Interviewer: The target is a DnaA N-terminal domain-containing protein from Veillonellaceae: MEEMEKGKRYSAESKGYDSTIYEVRFTPVMERPEYQEGPTREALERLQKAMAEKDFEKYVNNGLIRVTFDSGRLLLIAKSEIYRTMLYGPFFGAICKAFDVDNFRVVSQVNGY

The starting minibinder is: MSEEEYRYSEEVKRRFSKETLRRLEELVDQMLRSGKEGDEAASRLARALEELLEKMDREEARYFLKVFEKVREERLARQ

Co-folded model of the target and the binder:
């Protein structure tokens, strides 16, 4: 009797193995609805032109959990410490130029439990 | 707390060889010099750092990156 009672459709939606978790972990930044217009989008487009395609794909599209750009202040949340180091090291200059900032914050979020 | 010439704690020196720490410092210096360079220089540095980290297990890589960041911050402060 597997009622599709409101909270309980099949496991596919709520069990330990959740396709949502696998799917969302790597949604490219440029495809996310929150970054489709405005100053943040414009800066991301400039950054995309300034980085080699494979680097932008790896470290931005598939490396950033969040981009917050407001009032000239940039905060990046990277998916792991390696990504943070790459963004704040090799790609620091390109990011600053693209967002027109002198510096920014980047933190990593490790679900390392 | 006098830390005139400390560079690395005893734990760091135990975990990483002198050669590894020297390469860390070289990468930090190259990174600071390339802050205004084009995408090829940034990509090359990213590849070099990736290659070094691939030789480490996860715990070692995390610790290495903490040391890397500390050295970088210290050198930025000296500017």
């Amino acid at each position: 009797m597997e009622e599709m009672e409101k909270g309980k459709r099949y496991s596919a939606e709520s069990k330990g193995y959740d396709s949502t978790i696998y799917e969302v972990r790597f949604t490219p930044v440029m495809e996310r609805p929150e970054y489709q217009e405005g100053p943040t989008r414009e800066a991301l487009e400039r950054l995309q032109k300034a980085m080699a395609e494979k680097d932008f794909e790896k470290y931005v599209n598939n490396g950033l959990i969040r981009v917050t750009f407001d009032s000239g202040r940039l905060l990046l949340i990277a998916k792991s410490e390696i990504y943070r180091t790459m963004l704040y090291g090799p790609f620091f200059g390109a990011i600053c130029k693209a967002f027109d900032v002198d510096n920014f914050r980047v933190v990593s979020q490790v679900n390392g439990y | 707390m006098s830390e005139e010439e400390y560079r690395y704690s005893e734990e760091v020196k135990r975990r990483f060889s002198k050669e590894t720490l020297r390469r860390l410092e070289e990468l930090v210096d190259q990174m600071l010099r390339s802050g205004k360079e084009g995408d090829e220089a940034a990509s090359r540095l990213a590849r070099a750092l990736e290659e070094l980290l691939e030789k480490m297990d996860r715990e070692e890589a995390r610790y290495f990156l903490k040391v890397f960041e500390k050295v970088r911050e210290e050198r930025l402060a000296r500017q």

Designer: All structures and binding effects here are model predictions, so experiments might show something different.

Interviewer: What happens to binding when the binder carries R47->H?

Designer: Predicted binding stays about level, so the starting design remains the running best. On binder helix 4, R47 forms a salt bridge with target D55 but sits near the like charge of target K54. Histidine gives up the bridge and rests against K54, perhaps an even trade.

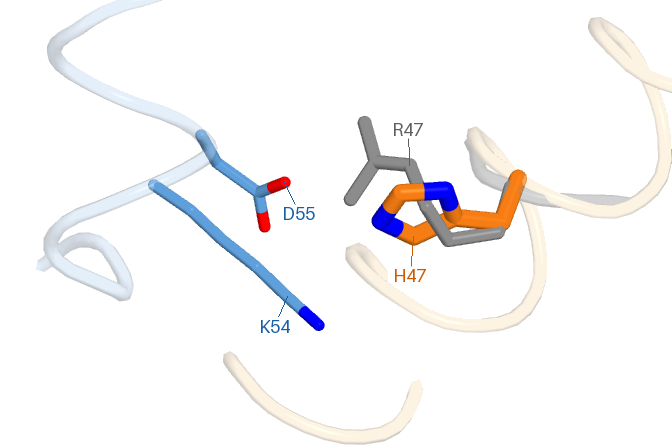
R47->H beside target K54 and D55, with the old side chain gray, the new one orange and target residues blue. Dashes in these pictures mark polar contacts in a single prediction; some don't hold up in repeat predictions, and the text doesn't count them.

Interviewer: Would a variant with both A46->M and R72->V be a stronger or a weaker candidate?

Designer: Far weaker, the predictions suggest, with no reliable bound arrangement. Binder A46 nestles against target P90 and F91, while R72, on helix 5, only grazes target Y88 and F92. Methionine may overfill alanine's space, but neither mutation can be blamed separately.

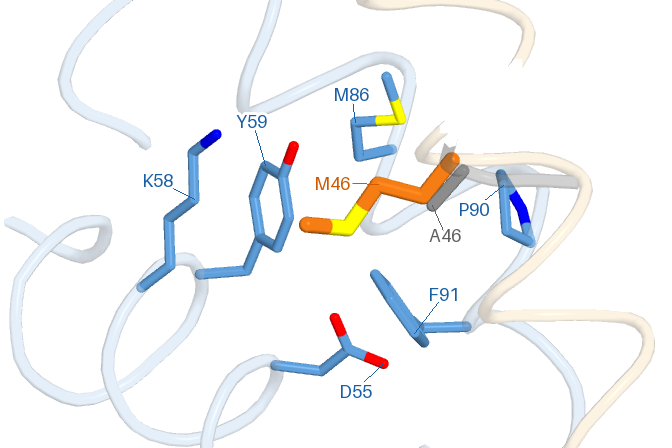
A46->M, overlaid on the earlier pose, with target D55, K58, Y59, M86, P90 and F91.

Interviewer: If the A42->V variant were made, would it lose grip on the target?

Designer: No, its modelled grip stays about the same, and alanine is retained. Binder A42, on helix 4, touches target F91. Valine also reaches target P90, and binder E50 gains packing against target Y59, but the added contact brings no clear benefit.

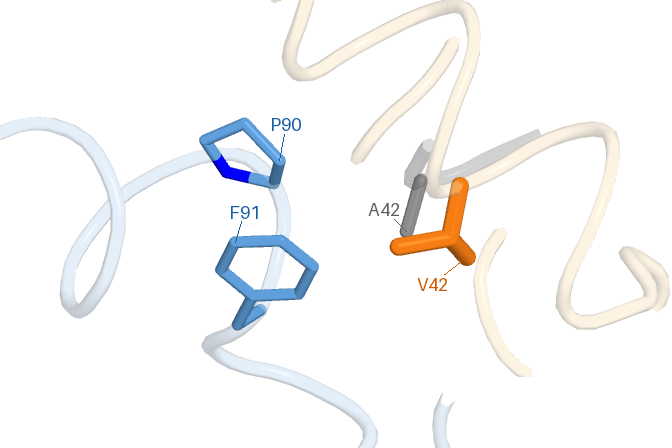
A42->V beside target P90 and F91.

Interviewer: Does E50->R weaken or strengthen binding?

Designer: It weakens predicted binding greatly. From helix 4, binder E50 forms a salt bridge with target K58, hydrogen-bonds to target Y59 and lies against target M86. With arginine, no dependable pose emerges, plausibly because a positive charge would now face the lysine.

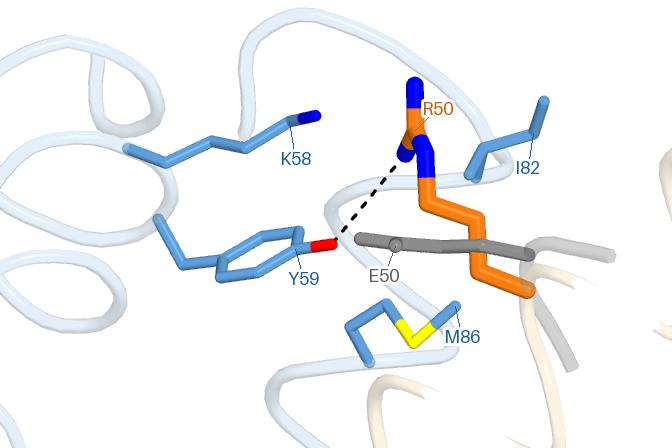
E50->R with target K58, Y59, I82 and M86.

Interviewer: Would A61->K help or hurt the interaction?

Designer: It is predicted to help, and it joins the running best. Binder A61, on helix 5, has no steady target contact, and lysine merely brushes target I82. So faint a contact does not explain the gain.

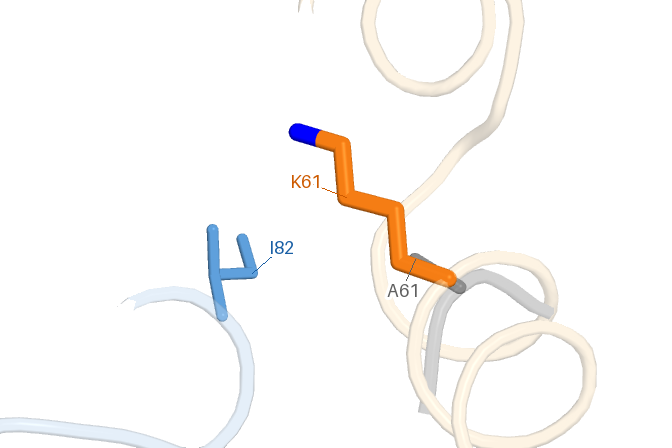
A61->K beside target I82.

Interviewer: What happens to binding when the binder carries L49->F?

Designer: Computed binding deteriorates. Binder L49, on helix 4, fits against target M86 and P90. Phenylalanine keeps M86 but exchanges P90 for target T85, suggesting that a branched leucine suits this patch better than a broad, flat ring.

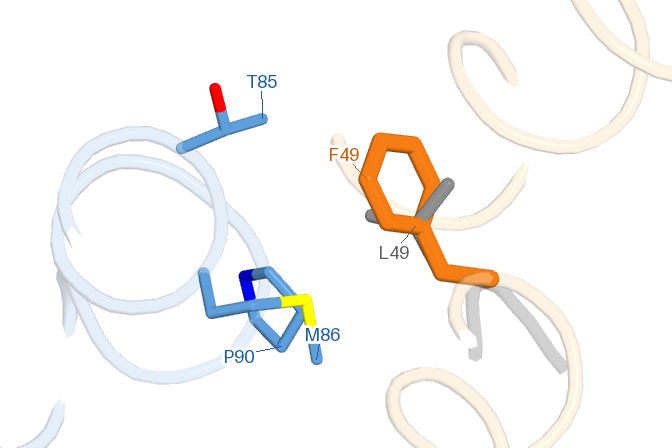
L49->F with target T85, M86 and P90.

Interviewer: Would the L45->M variant be a stronger or a weaker candidate?

Designer: Neither; it seems equivalent in the predictions, so leucine stays. At this helix 4 position both side chains lean on target P90, which apparently accepts either of these similarly sized hydrophobic partners.

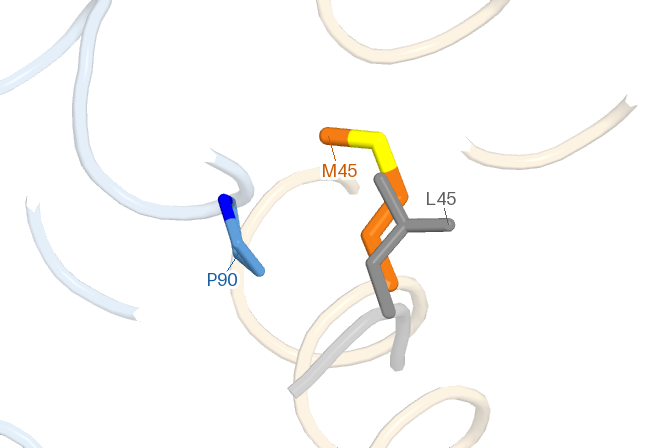
L45->M beside target P90.

Interviewer: Would the binder lose grip with D39->P?

Designer: No, its grip is expected to tighten, and P39 joins K61 in the running best. Both aspartate and proline contact target M51 from early in helix 4. Proline may offer methionine a better nonpolar surface, or its rigid ring may steady the start of the helix.

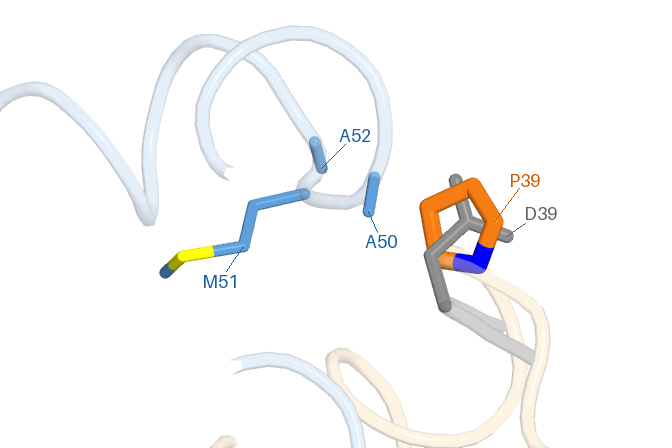
D39->P with target A50, M51 and A52.

Interviewer: Does R47->E weaken or strengthen binding?

Designer: It weakens modelled binding. The binder's salt bridge to target D55 gives way to one with target K54. Opposite charges still pair up, but the two bridges do not appear to be interchangeable.

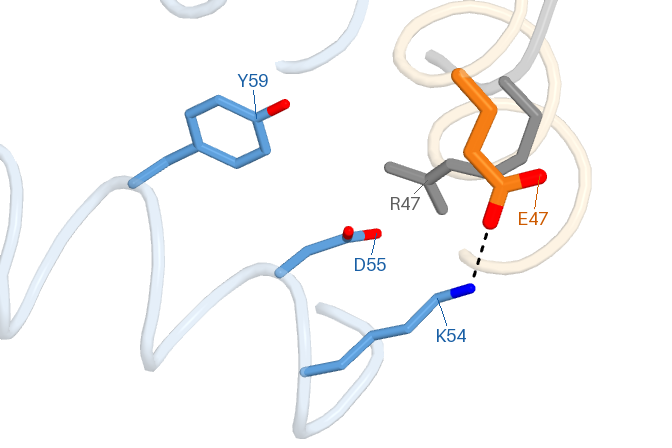
R47->E with target K54, D55 and Y59.

Interviewer: Would E60->Q help or hurt the interaction?

Designer: Neither, really, as predicted, and the running best is unchanged. Neither side chain keeps contact with the target from this helix 5 position. Elsewhere, binder E69 gains packing against target Y88, and binder R72 against target F92, without evident benefit.

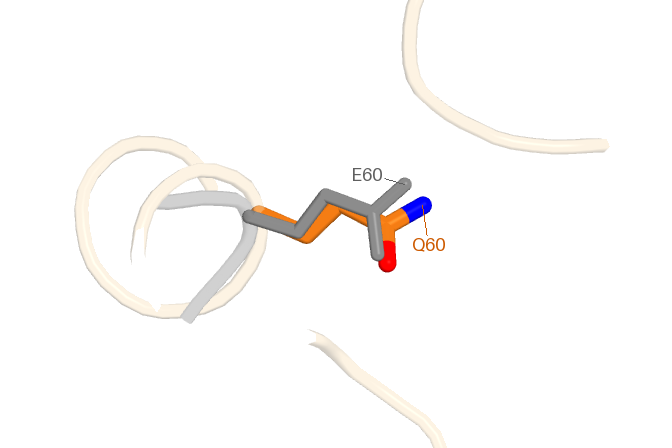
E60->Q, with the old binder overlaid on the new pose and no target residue near enough to draw.

Interviewer: What happens to binding with L49->S?

Designer: Binding is predicted to deteriorate. Small, polar serine keeps target M86 but loses target P90, as phenylalanine does, which suggests that spanning both matters. Binder R72 also loses its hydrogen bond to the backbone of target Y88, although binder F68 gains contact with that tyrosine.

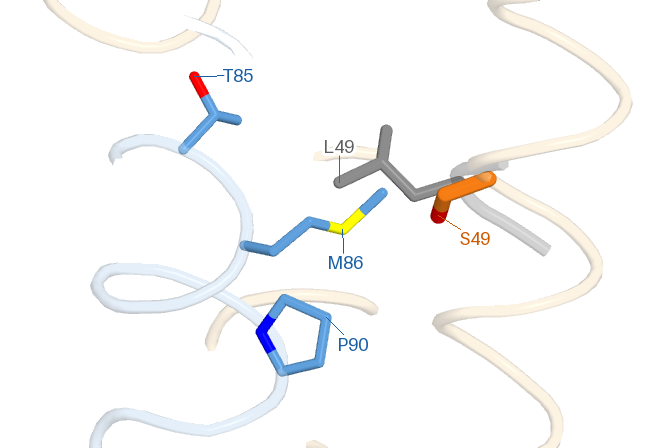
L49->S with target T85, M86 and P90.

Interviewer: Would the R47->K variant be a stronger or a weaker candidate?

Designer: Weaker, by prediction. Lysine retains the positive charge but loses the bridge to target D55 and finds no lasting partner. The pose shifts, and binder P39 picks up target A52. Arginine's longer reach and broader hydrogen-bonding group may be what sustain the bridge.

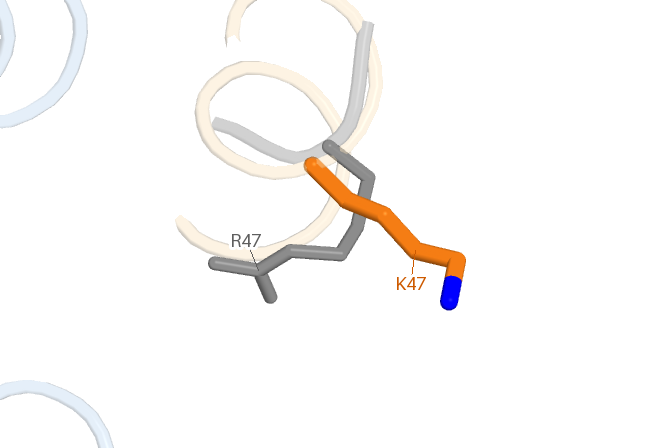
R47->K, with the old binder overlaid on the new pose and no target residue near enough to draw.

Interviewer: If the R47->V variant were made, would it lose grip?

Designer: Yes, its computed grip loosens. Short, nonpolar valine cannot pair with target D55 and, unlike histidine, makes no steady replacement contact, which probably accounts for the difference.

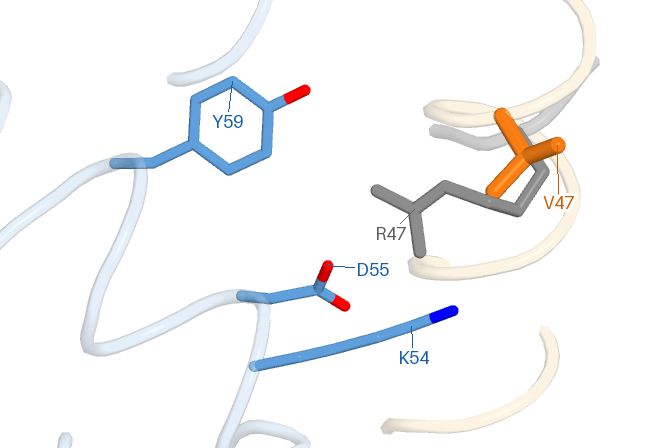
R47->V with target K54, D55 and Y59.

Interviewer: Does R72->P weaken or strengthen binding?

Designer: It weakens predicted binding. Binder R72 lies against target Y88 and hydrogen-bonds to its backbone. Proline keeps only the packing and may also strain helix 5. Binder S34 gains a hydrogen bond to the backbone of target G89, and binder R75 meets target F92, but these apparently do not compensate.

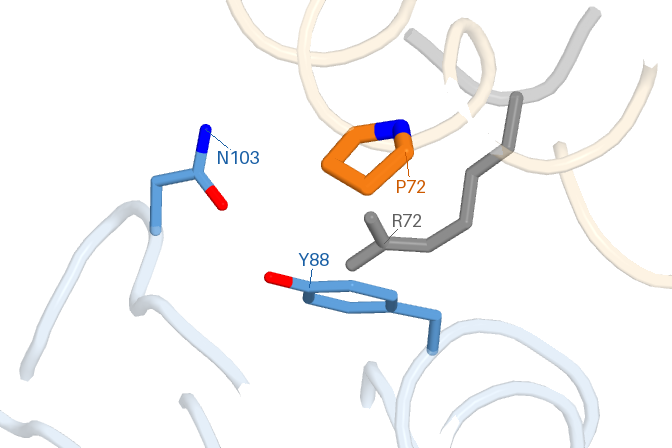
R72->P with target Y88 and N103, the old binder overlaid on the new pose.

Interviewer: Would R7->D help or hurt the interaction?

Designer: It is expected to hurt. This reverses a charge on binder helix 1, where neither residue consistently touches the target, so the contacts leave the result unexplained.

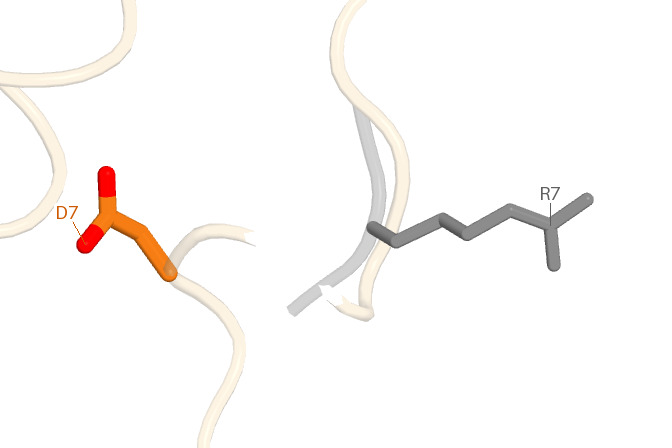
R7->D, with the old binder overlaid on the new pose and no target residue near enough to draw.

Interviewer: What happens to binding when the binder carries R47->A?

Designer: Modelled binding deteriorates. The bridge to target D55 disappears and nothing replaces it. Alanine sits comfortably in helices, so the missing contact is a likelier cause than a disturbed fold.

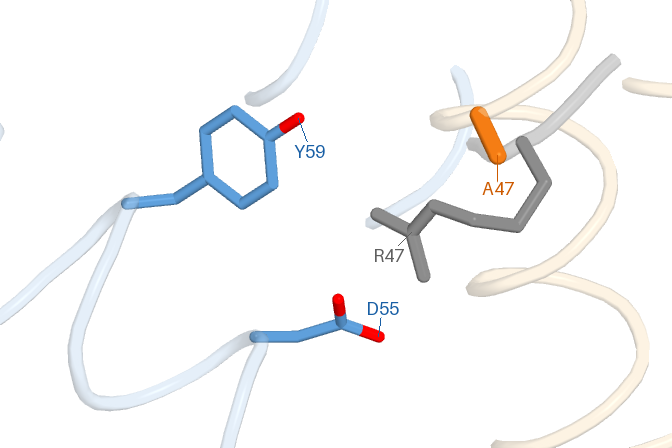
R47->A with target D55 and Y59.

Interviewer: Would the E50->H variant be a stronger or a weaker candidate?

Designer: Far weaker, according to the predictions. Histidine preserves the hydrogen bond to target Y59 and the contact with target M86, but not the salt bridge to target K58. Binder R47 also loses target D55, and binder L65 loses target E81, while binder P39 gains target A52. Together with the arginine variant, this points to the importance of a negative charge here.

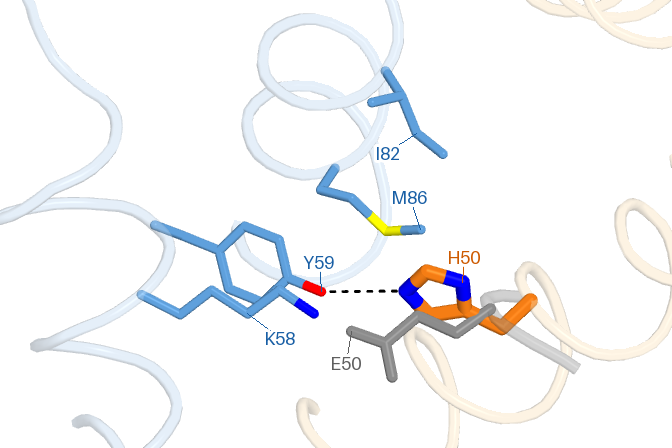
E50->H with target K58, Y59, I82 and M86.

Interviewer: Would the binder lose grip with S43->R?

Designer: Yes, its grip is predicted to loosen. Binder S43, on helix 4, hydrogen-bonds to target D55. Arginine could in principle pair with that aspartate, yet it only skims D55 and target A52. It is probably too long for a spot that suits a short hydroxyl side chain.

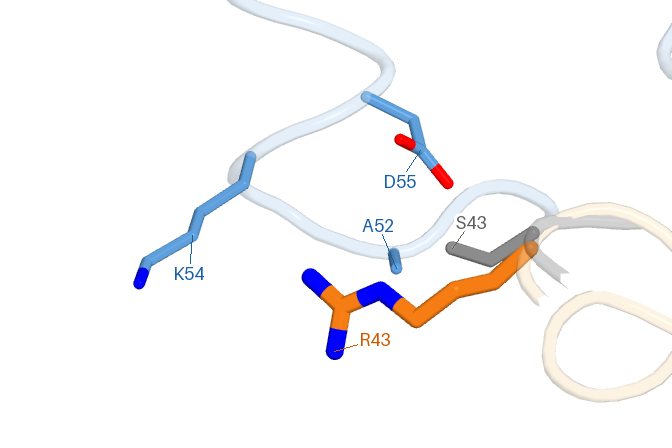
S43->R with target A52, K54 and D55.

Interviewer: Do F64->M and E69->D together weaken or strengthen binding?

Designer: They strengthen computed binding, and both enter the running best. On binder helix 5, position 64 has no steady target contact before or after, while the shorter D69 keeps the salt bridge that E69 makes with target R84. These contacts do not explain the gain, and neither mutation can take the credit alone.

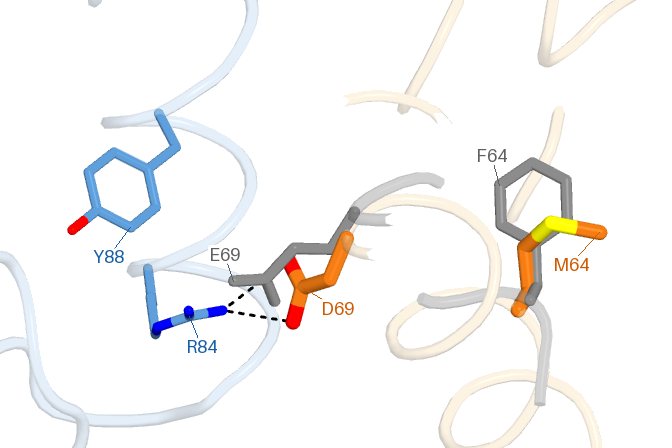
F64->M and E69->D with target R84 and Y88.

Interviewer: Which design comes out best overall?

Designer: The one carrying D39->P, A61->K, F64->M and E69->D. It is predicted to bind far better than the starting design, with a confidently modelled interface. Its sequence is: MSEEEYRYSEEVKRRFSKETLRRLEELVDQMLRSGKEGPEAASRLARALEELLEKMDREEKRYMLKVFDKVREERLARQ

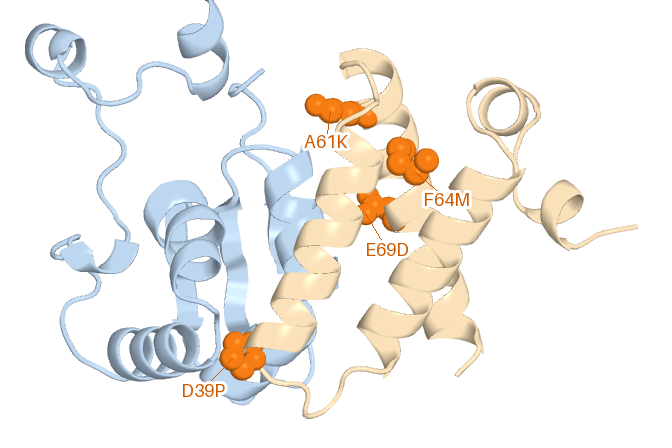
The whole final complex, with the target pale blue, the binder pale orange and side chains that differ from the start as orange spheres.

Interviewer: What does this target want from a binder?

Designer: The predictions favor a hydrophobic patch on binder helix 4 covering target M86, P90 and F91. That means leucine at 49, alanine or valine at 42, leucine or methionine at 45, and probably a small residue at 46. Beside it they favor specific polar partners: glutamate at 50 for target K58 and Y59, and serine at 43 and arginine at 47 for target D55, although histidine at 47 is comparable in the starting design. Proline suits position 39, against target A50 and M51.

On helix 5, the favored design has an acid at 69 for target R84 and arginine at 72 for target Y88, with binder L65 and F68 packed around target T85. It also keeps K61 and the M64 and D69 pair, whose benefits remain unexplained.

The predictions argue most strongly against replacing binder E50 with arginine or histidine, and against combining A46->M with R72->V. They also disfavor phenylalanine or serine at 49, arginine at 43, proline at 72, aspartate at 7, and glutamate, lysine, valine or alanine at 47.